# A minibinder against Cu-Zn superoxide dismutase

The target was Cu-Zn superoxide dismutase from the Terrabacteria group.

Target sequence: MPYARAFIKGNFLAPKLDGIVELYPYLEGTLVKVEIANLPPTKPISNNEAPVGPFGFHIHDGVTCEDPQNKFEQAKGHYNPSNMPHAFHAGDLPSLLSNYGYAYMIVYTDRFKPEEVIGKAIIIHKNPDDYRTQPAGNAGDRIGCGLIEKINETFT

Starting binder sequence: GFDFEPEIQEVDEDGEVGTLKQTIEIDEDEDVEEIIMEIIRQLLEFAKEQGLTNVTIQISVFRRNGRIILQVRMEGVADEENR

This is the structural model for those sequences.
Amino acid sequence: MPYARAFIKGNFLAPKLDGIVELYPYLEGTLVKVEIANLPPTKPISNNEAPVGPFGFHIHDGVTCEDPQNKFEQAKGHYNPSNMPHAFHAGDLPSLLSNYGYAYMIVYTDRFKPEEVIGKAIIIHKNPDDYRTQPAGNAGDRIGCGLIEKINETFT
Amino acid sequence: GFDFEPEIQEVDEDGEVGTLKQTIEIDEDEDVEEIIMEIIRQLLEFAKEQGLTNVTIQISVFRRNGRIILQVRMEGVADEENR
């Protein structure tokens, strides 16, 4: 049973995007199981345009996906309790690799335990995280968001 | 068990970050999650043996031509005491 789960929904840039992220405690860290559908079609670098995909994937400090312009801006910056530069934020996770709009990955990270991130937003970005540029890796527009919620078990 | 022989394949210019990348094909009738968990266990053991910390492991799963493809990536940081 996962400890926590987020249901991911796209905004106007990826209106059909949906998915689930599950967090399991594992050793001193977290297993993050990710399944996303209907990612935008990928596009390689061309003519000074940023590529579309692999898709930047981060836990953010913000606690809401609501935003007046539907750009997920109220999710704020990356989750960073240790005040590290980008690429080393606790919320800096590997980018999603799309197979015809579908991404499935399992990630292990020792940078946080699942209870630390309850209530925080997961954000999918349109562009790849370059893991160097401050503060967000040039990952571009936010296209998907979901809040991490603790799973309540009911025993009968 | 599953035979998986990890090897660090890239080190950044400063020698601090090691990266492993590997592609594994398996049959559709195998238990994919069991294999993924075994790979993660072996990678974490390998990272400990190599003195790596701040370990991140990503296993991306694809279906292609009736096969399951696992794209495996690990990054870790060399401990200053073990460099």
């Amino acid at each position: 049973m996962p400890y926590a789960r987020a249901f991911i929904k796209g905004n106007f840039l990826a209106p059909k995007l949906d998915g689930i992220v599950e967090l399991y405690p594992y050793l001193e860290g977290t297993l993050v199981k990710v399944e996303i559908a209907n990612l935008p079609p990928t596009k390689p670098i061309s003519n000074n345009e940023a590529p579309v995909g692999p898709f930047g994937f981060h836990i953010h400090d913000g606690v809401t996906c609501e935003d007046p312009q539907n750009k997920f801006e109220q999710a704020k910056g990356h989750y960073n309790p240790s005040n590290m530069p980008h690429a080393f934020h606790a919320g800096d996770l590997p980018s999603l690799l799309s197979n015809y709009g579908y991404a499935y990955m399992i990630v292990y990270t020792d940078r946080f335990k699942p209870e630390e991130v309850i209530g925080k937003a997961i954000i999918i970005h349109k562009n790849p995280d370059d893991y160097r540029t401050q503060p967000a890796g040039n990952a571009g527009d936010r296209i998907g968001c979901g809040l991490i919620e603790k799973i309540n078990e009911t025993f009968t | 068990g599953f035979d998986f022989e990890p090897e660090i394949q890239e080190v950044d210019e400063d020698g601090e970050v090691g990266t492993l990348k590997q592609t594994i094909e398996i049959d559709e009738d195998e238990d994919v999650e069991e294999i993924i968990m075994e790979i993660i266990r072996q990678l974490l053991e390998f990272a400990k043996e190599q003195g790596l910390t701040n370990v991140t492991i990503q296993i991306s799963v694809f279906r292609r031509n009736g096969r399951i493809i696992l794209q495996v990536r690990m990054e870790g940081v060399a401990d200053e005491e073990n460099r």

All structures and binding effects described here were computed, and they would need experiments to confirm them.

## The binder's third strand and the loop before it

The starting design, the first incumbent, received the substitutions I57H and F62E in its third strand. Ile57 had paired backbones with target Tyr108 and rested against it, while Phe62 had covered target Leu97 and Asn99. The variant ranked far worse. No reliable binding arrangement emerged, possibly because polar groups had replaced hydrophobic ones at both ends of the strand.

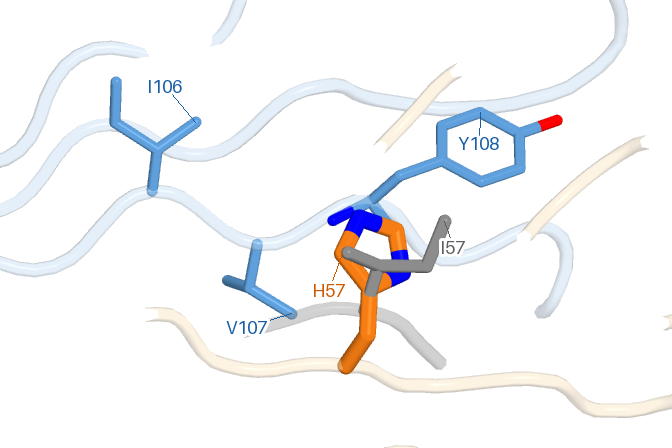
I57H beside target Ile106, Val107 and Tyr108, with the old side chain gray, the new one orange and target residues blue. Only one of the repeated predictions is pictured each time, with dashes for its possible hydrogen bonds; a bond that most other predictions lack is treated as absent in the text.

N54S and T56I replaced an asparagine that grazed target Asp110 and a threonine lying against target Pro94. The score was essentially unchanged, and the incumbent stayed. Ser54 hydrogen-bonded to target Asp110 and Arg111, and Ile56 reached Arg111 as well as Pro94, but the added contacts brought no predicted benefit.

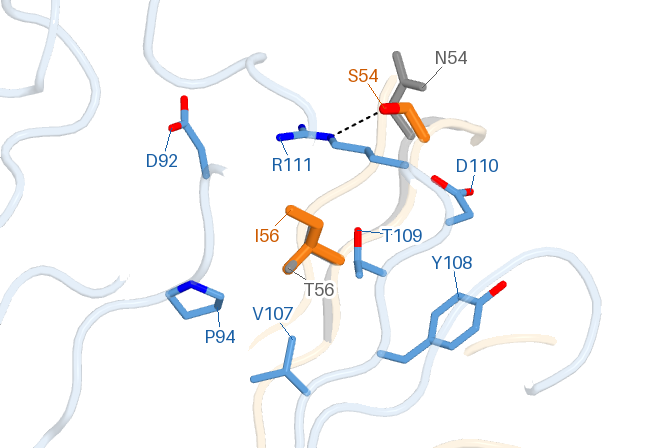
T56I and N54S with target Pro94, Asp110 and Arg111.

I59V and S60A altered the middle of the strand, where Ile59 paired backbones with target Ile106 and Ser60 brushed target Leu97, Tyr104 and Met105. This variant scored above the incumbent and replaced it. Val59 kept the pairing, Ala60 settled against Leu97, and binder Val55 gained backbone pairing with target Asp110. A methyl group plausibly suited the leucine better than a hydroxyl did, although neither substitution was tested alone.

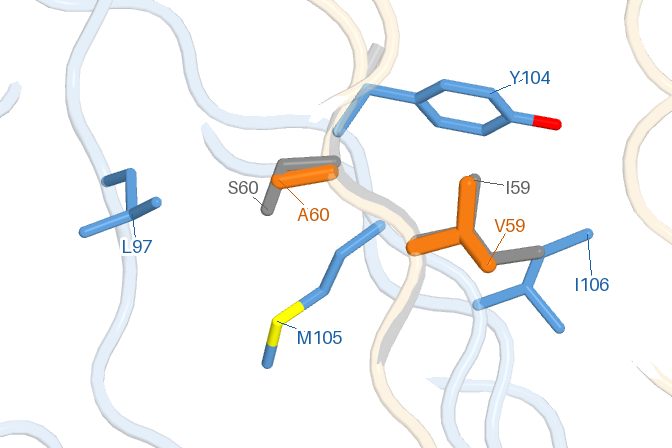
I59V and S60A with target Leu97, Tyr104, Met105 and Ile106.

On that background, G18R changed a second-strand residue with no lasting target contact, and F62M replaced the ring over target Leu97 and Asn99. The modelled interaction got stronger, and both substitutions were carried forward. Met62 kept those partners and added target Ser98, while Arg18 found no steady partner. The flexible methionine may have followed the target loop more closely, or replacing glycine may have steadied the binder's sheet.

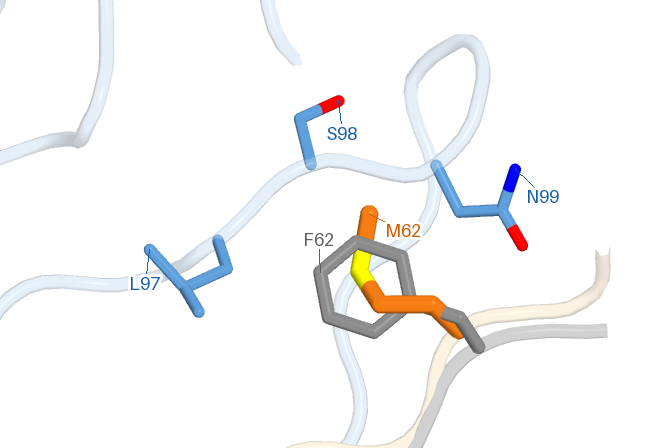
F62M with target Leu97, Ser98 and Asn99.

M62V shortened the side chain spanning that target loop, and A78L changed a binder loop residue without steady contacts. The variant ranked level with the incumbent and was not adopted. Val62 touched only target Leu97, Leu78 remained unengaged, and binder Arg63 lost its backbone hydrogen bond to target Asn99. Full coverage of the loop therefore seemed dispensable.

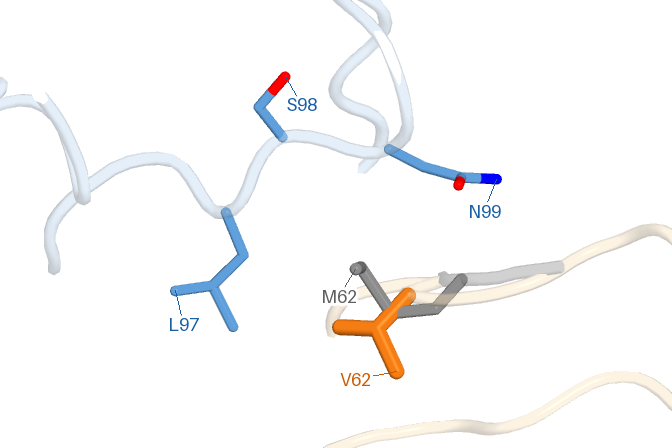
M62V with target Leu97, Ser98 and Asn99.

## The two faces of the binder's sheet

V17I enlarged a residue touching target Phe88. Its companion, Q58H, replaced a glutamine that lay across target Pro94, Met105 and Val107 and hydrogen-bonded to the backbone of target Ser95. The pair scored far below the incumbent. Ile17 still met Phe88, but His58 lost Met105 and Ser95, suggesting that a rigid ring fitted less well than an extended chain.

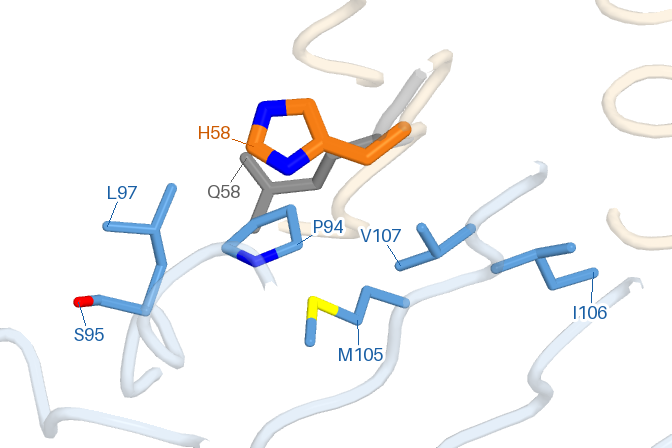
Q58H with target Pro94, Ser95, Met105 and Val107.

E13F changed a loop residue with no regular partner, and I57R replaced the isoleucine against target Tyr108. By the score, the result was greatly inferior. Phe13 reached target Arg132 and Arg57 retained Tyr108, but binder Val55 lost its backbone pairing with target Asp110. Placing a charge in a hydrophobic position was a likely cost.

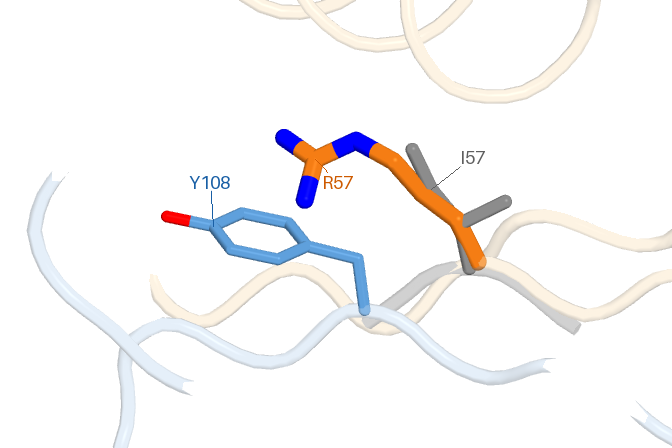
I57R with target Tyr108.

A60V and M62N changed the alanine on target Leu97 and the methionine along target Leu97 to Asn99. The modelled interaction got weaker. Val60 still met Leu97, but Asn62 only skimmed Asn99, and binder Val17 and Gln71 lost target Phe88 and Leu97, respectively. Extra bulk at 60 may have lifted the sheet, while asparagine offered less nonpolar surface.

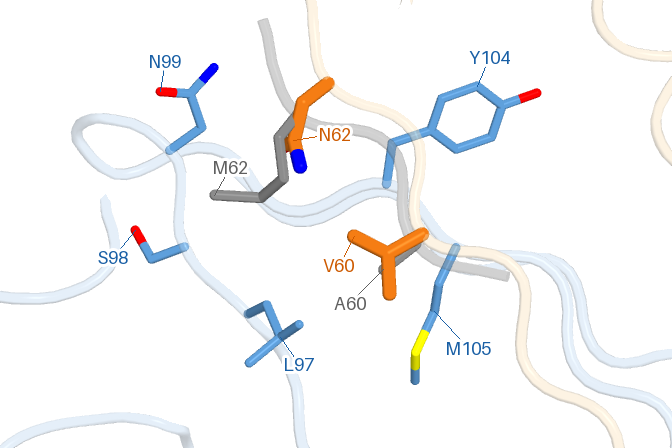
A60V and M62N with target Leu97, Ser98 and Asn99.

A60F and R73F introduced rings where Ala60 had touched target Leu97 and the fourth-strand Arg73 had leaned on target Tyr131. This variant ranked far worse. It could not be placed on the target with confidence, so crowding at 60 was only a plausible explanation.

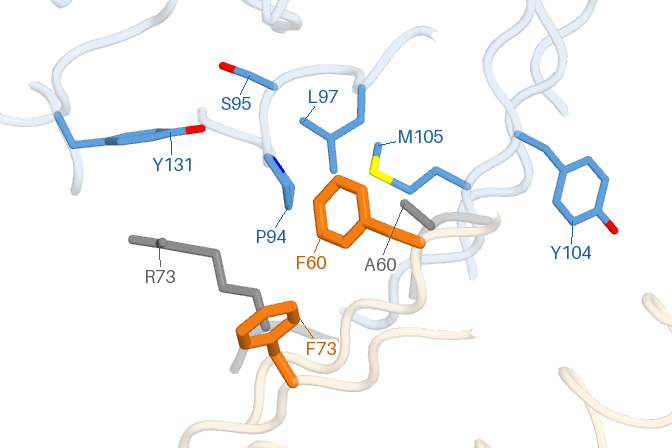
A60F and R73F with target Leu97, Met105 and Tyr131.

I57E and V61F replaced residues that met target Tyr108 and Tyr104, respectively, through both backbone and side chain. The variant scored far below the incumbent. The binder took a different position, with Glu57 pairing with the like-charged target Asp110 and Phe61 with target Ile106. This suggested that the strand had slipped out of register once its side chains no longer suited their sites.

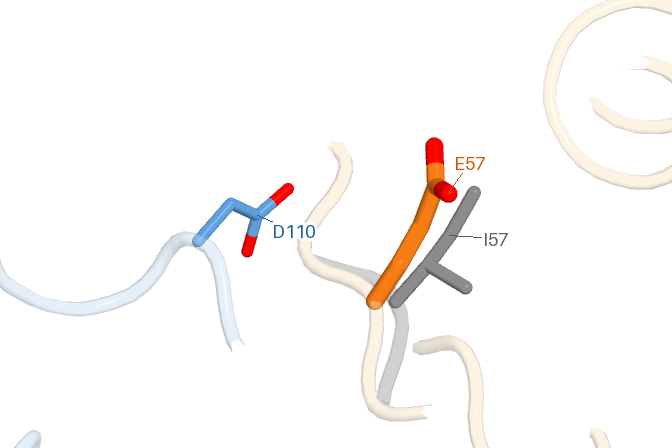
I57E near target Asp110, with the old binder laid onto the new pose.

## The helix and the paired strand

In the binder's helix, R41A removed a glancing contact with target Tyr26, and E45R reversed the charge of a residue with no steady partner. The ranking hardly moved, and the incumbent remained. Neither new side chain engaged the target, consistent with peripheral positions.

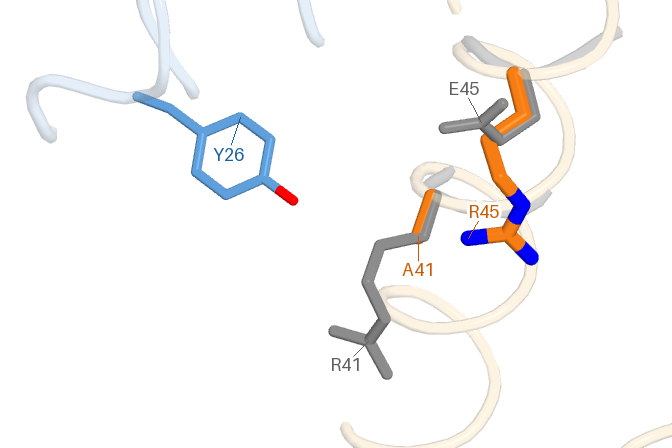
R41A and E45R with target Tyr26.

T56D and V61A altered the strand residues resting on target Pro94 and Tyr104. The combination was inferior by the score. Asp56 formed a hydrogen bond with target Thr109 and a salt bridge with target Arg111, but sat near the negative target Asp110. Ala61 kept its backbone pairing but no longer packed against Tyr104. Repulsion, lost packing or both could have outweighed the new polar bonds.

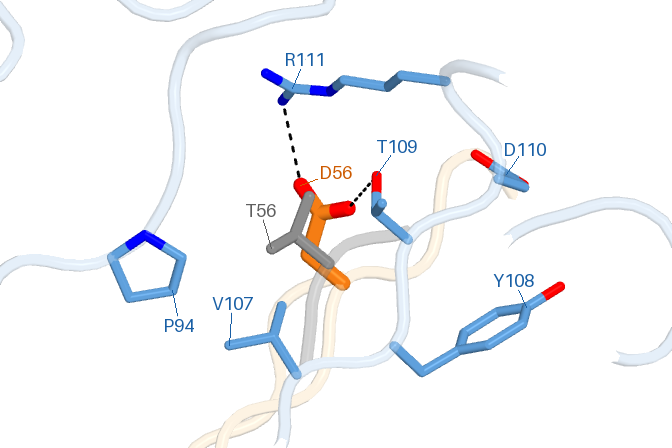
T56D with target Pro94, Thr109, Asp110 and Arg111.

Q58F replaced the glutamine contacting target Pro94, Ser95, Met105 and Val107, while V61L lengthened the residue on target Tyr104. The variant ranked worse. Like histidine, Phe58 missed Met105 and Ser95. Leu61 held Tyr104, but binder Val55 lost its pairing with target Asp110 and binder Ile57 its packing against target Tyr108, as though the larger side chains had unsettled the strand.

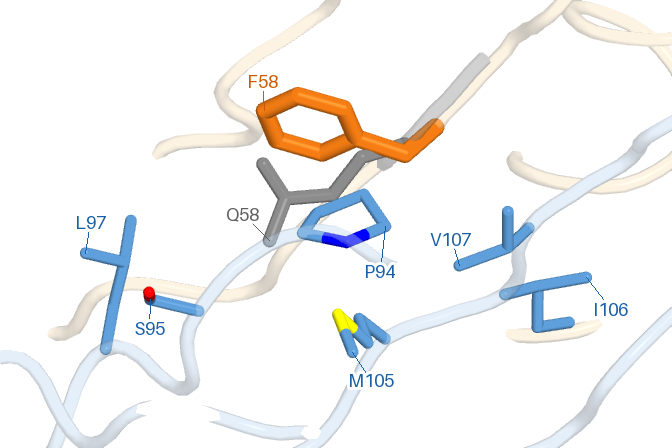
Q58F with target Pro94, Ser95, Met105 and Val107.

I40V trimmed a helix residue in light contact with target Tyr26, Leu31, Ile106 and Tyr108, and V61I enlarged the valine paired with target Tyr104. The modelled interaction became much weaker. Val40 no longer reached Ile106, and Ile61 touched Tyr104 without the backbone pairing. The fit between helix, strand and target apparently left little tolerance, though the cost could not be assigned to either substitution.

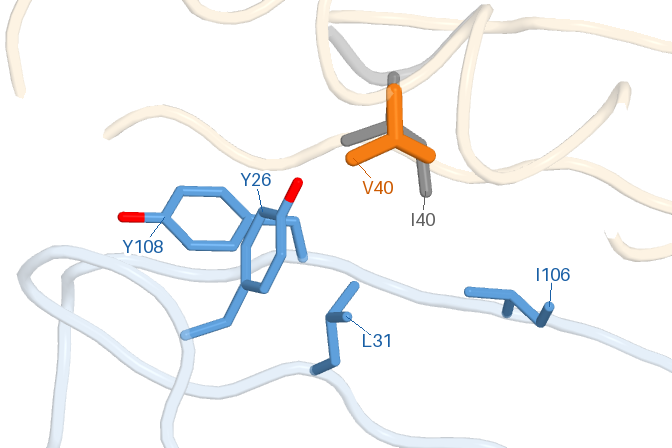
I40V with target Tyr26, Leu31, Ile106 and Tyr108.

## The fourth strand and its neighbours

Q58M removed the amide bonded to target Ser95, and V77I enlarged a fourth-strand residue on target Phe88. The variant scored about the same as the incumbent and was not kept. Ile77 retained Phe88, and binder Thr56 gained a hydrogen bond to target Arg111. Met58 lacked the Ser95 bond but, unlike the rings, held target Met105 along with Pro94 and Val107. Shape thus seemed more important at 58 than hydrogen bonding.

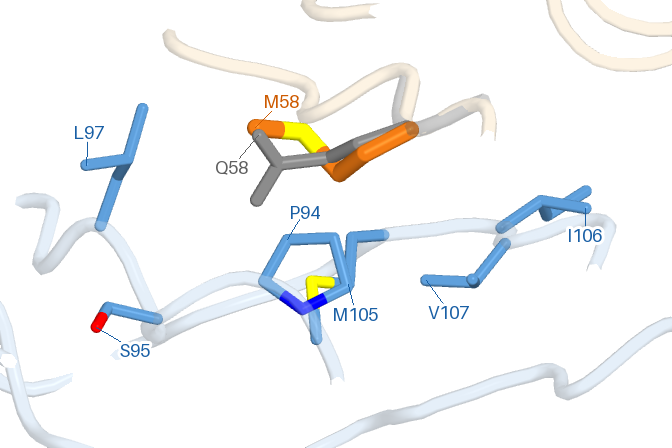
Q58M with target Pro94, Ser95, Met105 and Val107.

R41A, at the fringe of target Tyr26, was combined with Q71L, at a position touching target Leu97. No clear difference in score resulted, leaving the incumbent in place. Leu71 kept Leu97, while binder Met62 lost it and binder Arg73 lost target Tyr131. Any gain from the more hydrophobic side chain may have been offset by those losses.

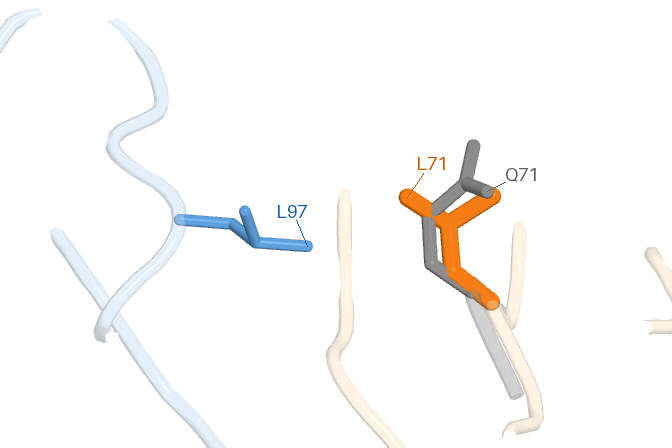
Q71L with target Leu97.

A60I and V61F added bulk to the neighbours lying against target Leu97 and Tyr104. The variant was far inferior by the score. Both positions kept their partners, but binder Val17, Gln58 and Met62 parted from target Phe88, Val107 and Leu97, respectively. The larger side chains probably propped the sheet away from the target.

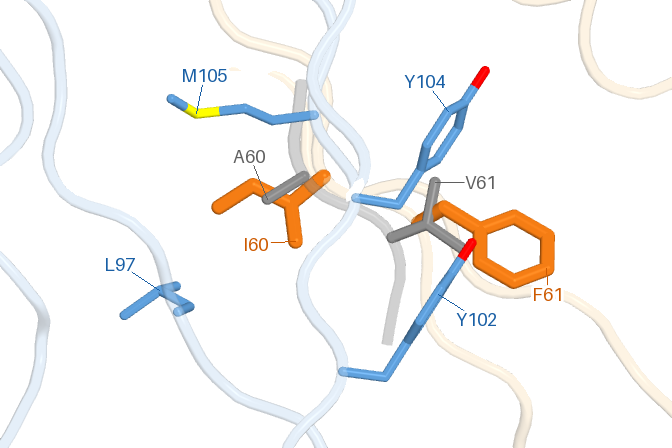
A60I and V61F with target Leu97, Tyr102, Tyr104 and Met105.

T19I changed a second-strand residue without lasting contacts, and R73L replaced the arginine on target Tyr131. The pair scored below the incumbent. Neither new residue held a target contact. Leucine may have been too short, but the Tyr131 contact had also vanished without penalty in the Q71L variant, so its loss did not fully explain the result.

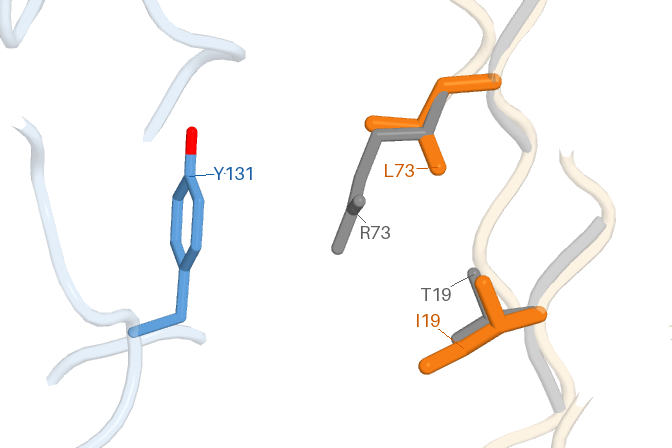
R73L and T19I with target Tyr131.

## The helix near target Lys33

E33Q neutralized the binder glutamate that formed a salt bridge with target Lys33, and I40V again shortened the residue near target Ile106. The variant ranked far worse. Gln33 only grazed target Lys33 and Tyr104, and Val40 fell short of Ile106. The lost charge pair was a plausible cause, but both variants containing I40V had fared badly, so that substitution may also have contributed.

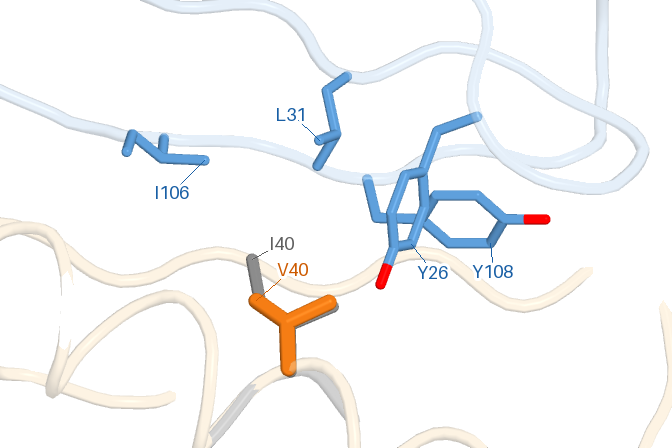
I40V with target Tyr26, Leu31, Ile106 and Tyr108.

## The whole interface

The best design carried G18R, I59V, S60A and F62M. It ranked far better than the start, and its interface was predicted with confidence.

Final binder sequence: GFDFEPEIQEVDEDGEVRTLKQTIEIDEDEDVEEIIMEIIRQLLEFAKEQGLTNVTIQVAVMRRNGRIILQVRMEGVADEENR

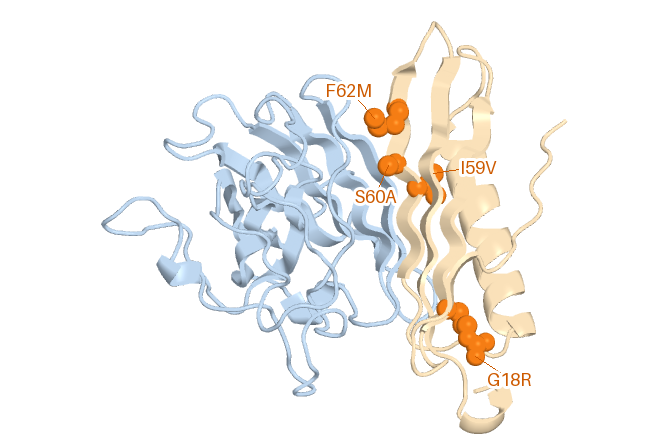
The final complex, with the target pale blue, the binder pale orange and the side chains changed by G18R, I59V, S60A and F62M as orange spheres.

The predictions favored a binder that extended the target's sheet, with binder Val55, Ile57, Val59 and Val61 pairing backbones with target Asp110, Tyr108, Ile106 and Tyr104. Because substitutions came in pairs, the side-chain preferences remained inferences. Along the binder's strand, they pointed to hydrophobic isoleucine at 57, an extended glutamine or methionine at 58, small alanine at 60, valine at 59 and 61, and nonpolar methionine or valine at 62.

Around that strand, the favored design kept binder Glu33 opposite target Lys33, along with a hydrophobic helix face of binder Ile36, Met37, Ile40 and Leu44. Binder Val17 and Val77 met target Phe88, while binder Gln71 and Arg73 met target Leu97 and Tyr131.

The predictions disfavored binders with polar or charged residues at 57 or 62, rings at 58, added bulk at 60, a change of size at 61 or a shorter side chain at 40. Extra polar bonds near target Arg111 brought no net computed gain, and the predictions instead favored preserving the close fit of the paired strand.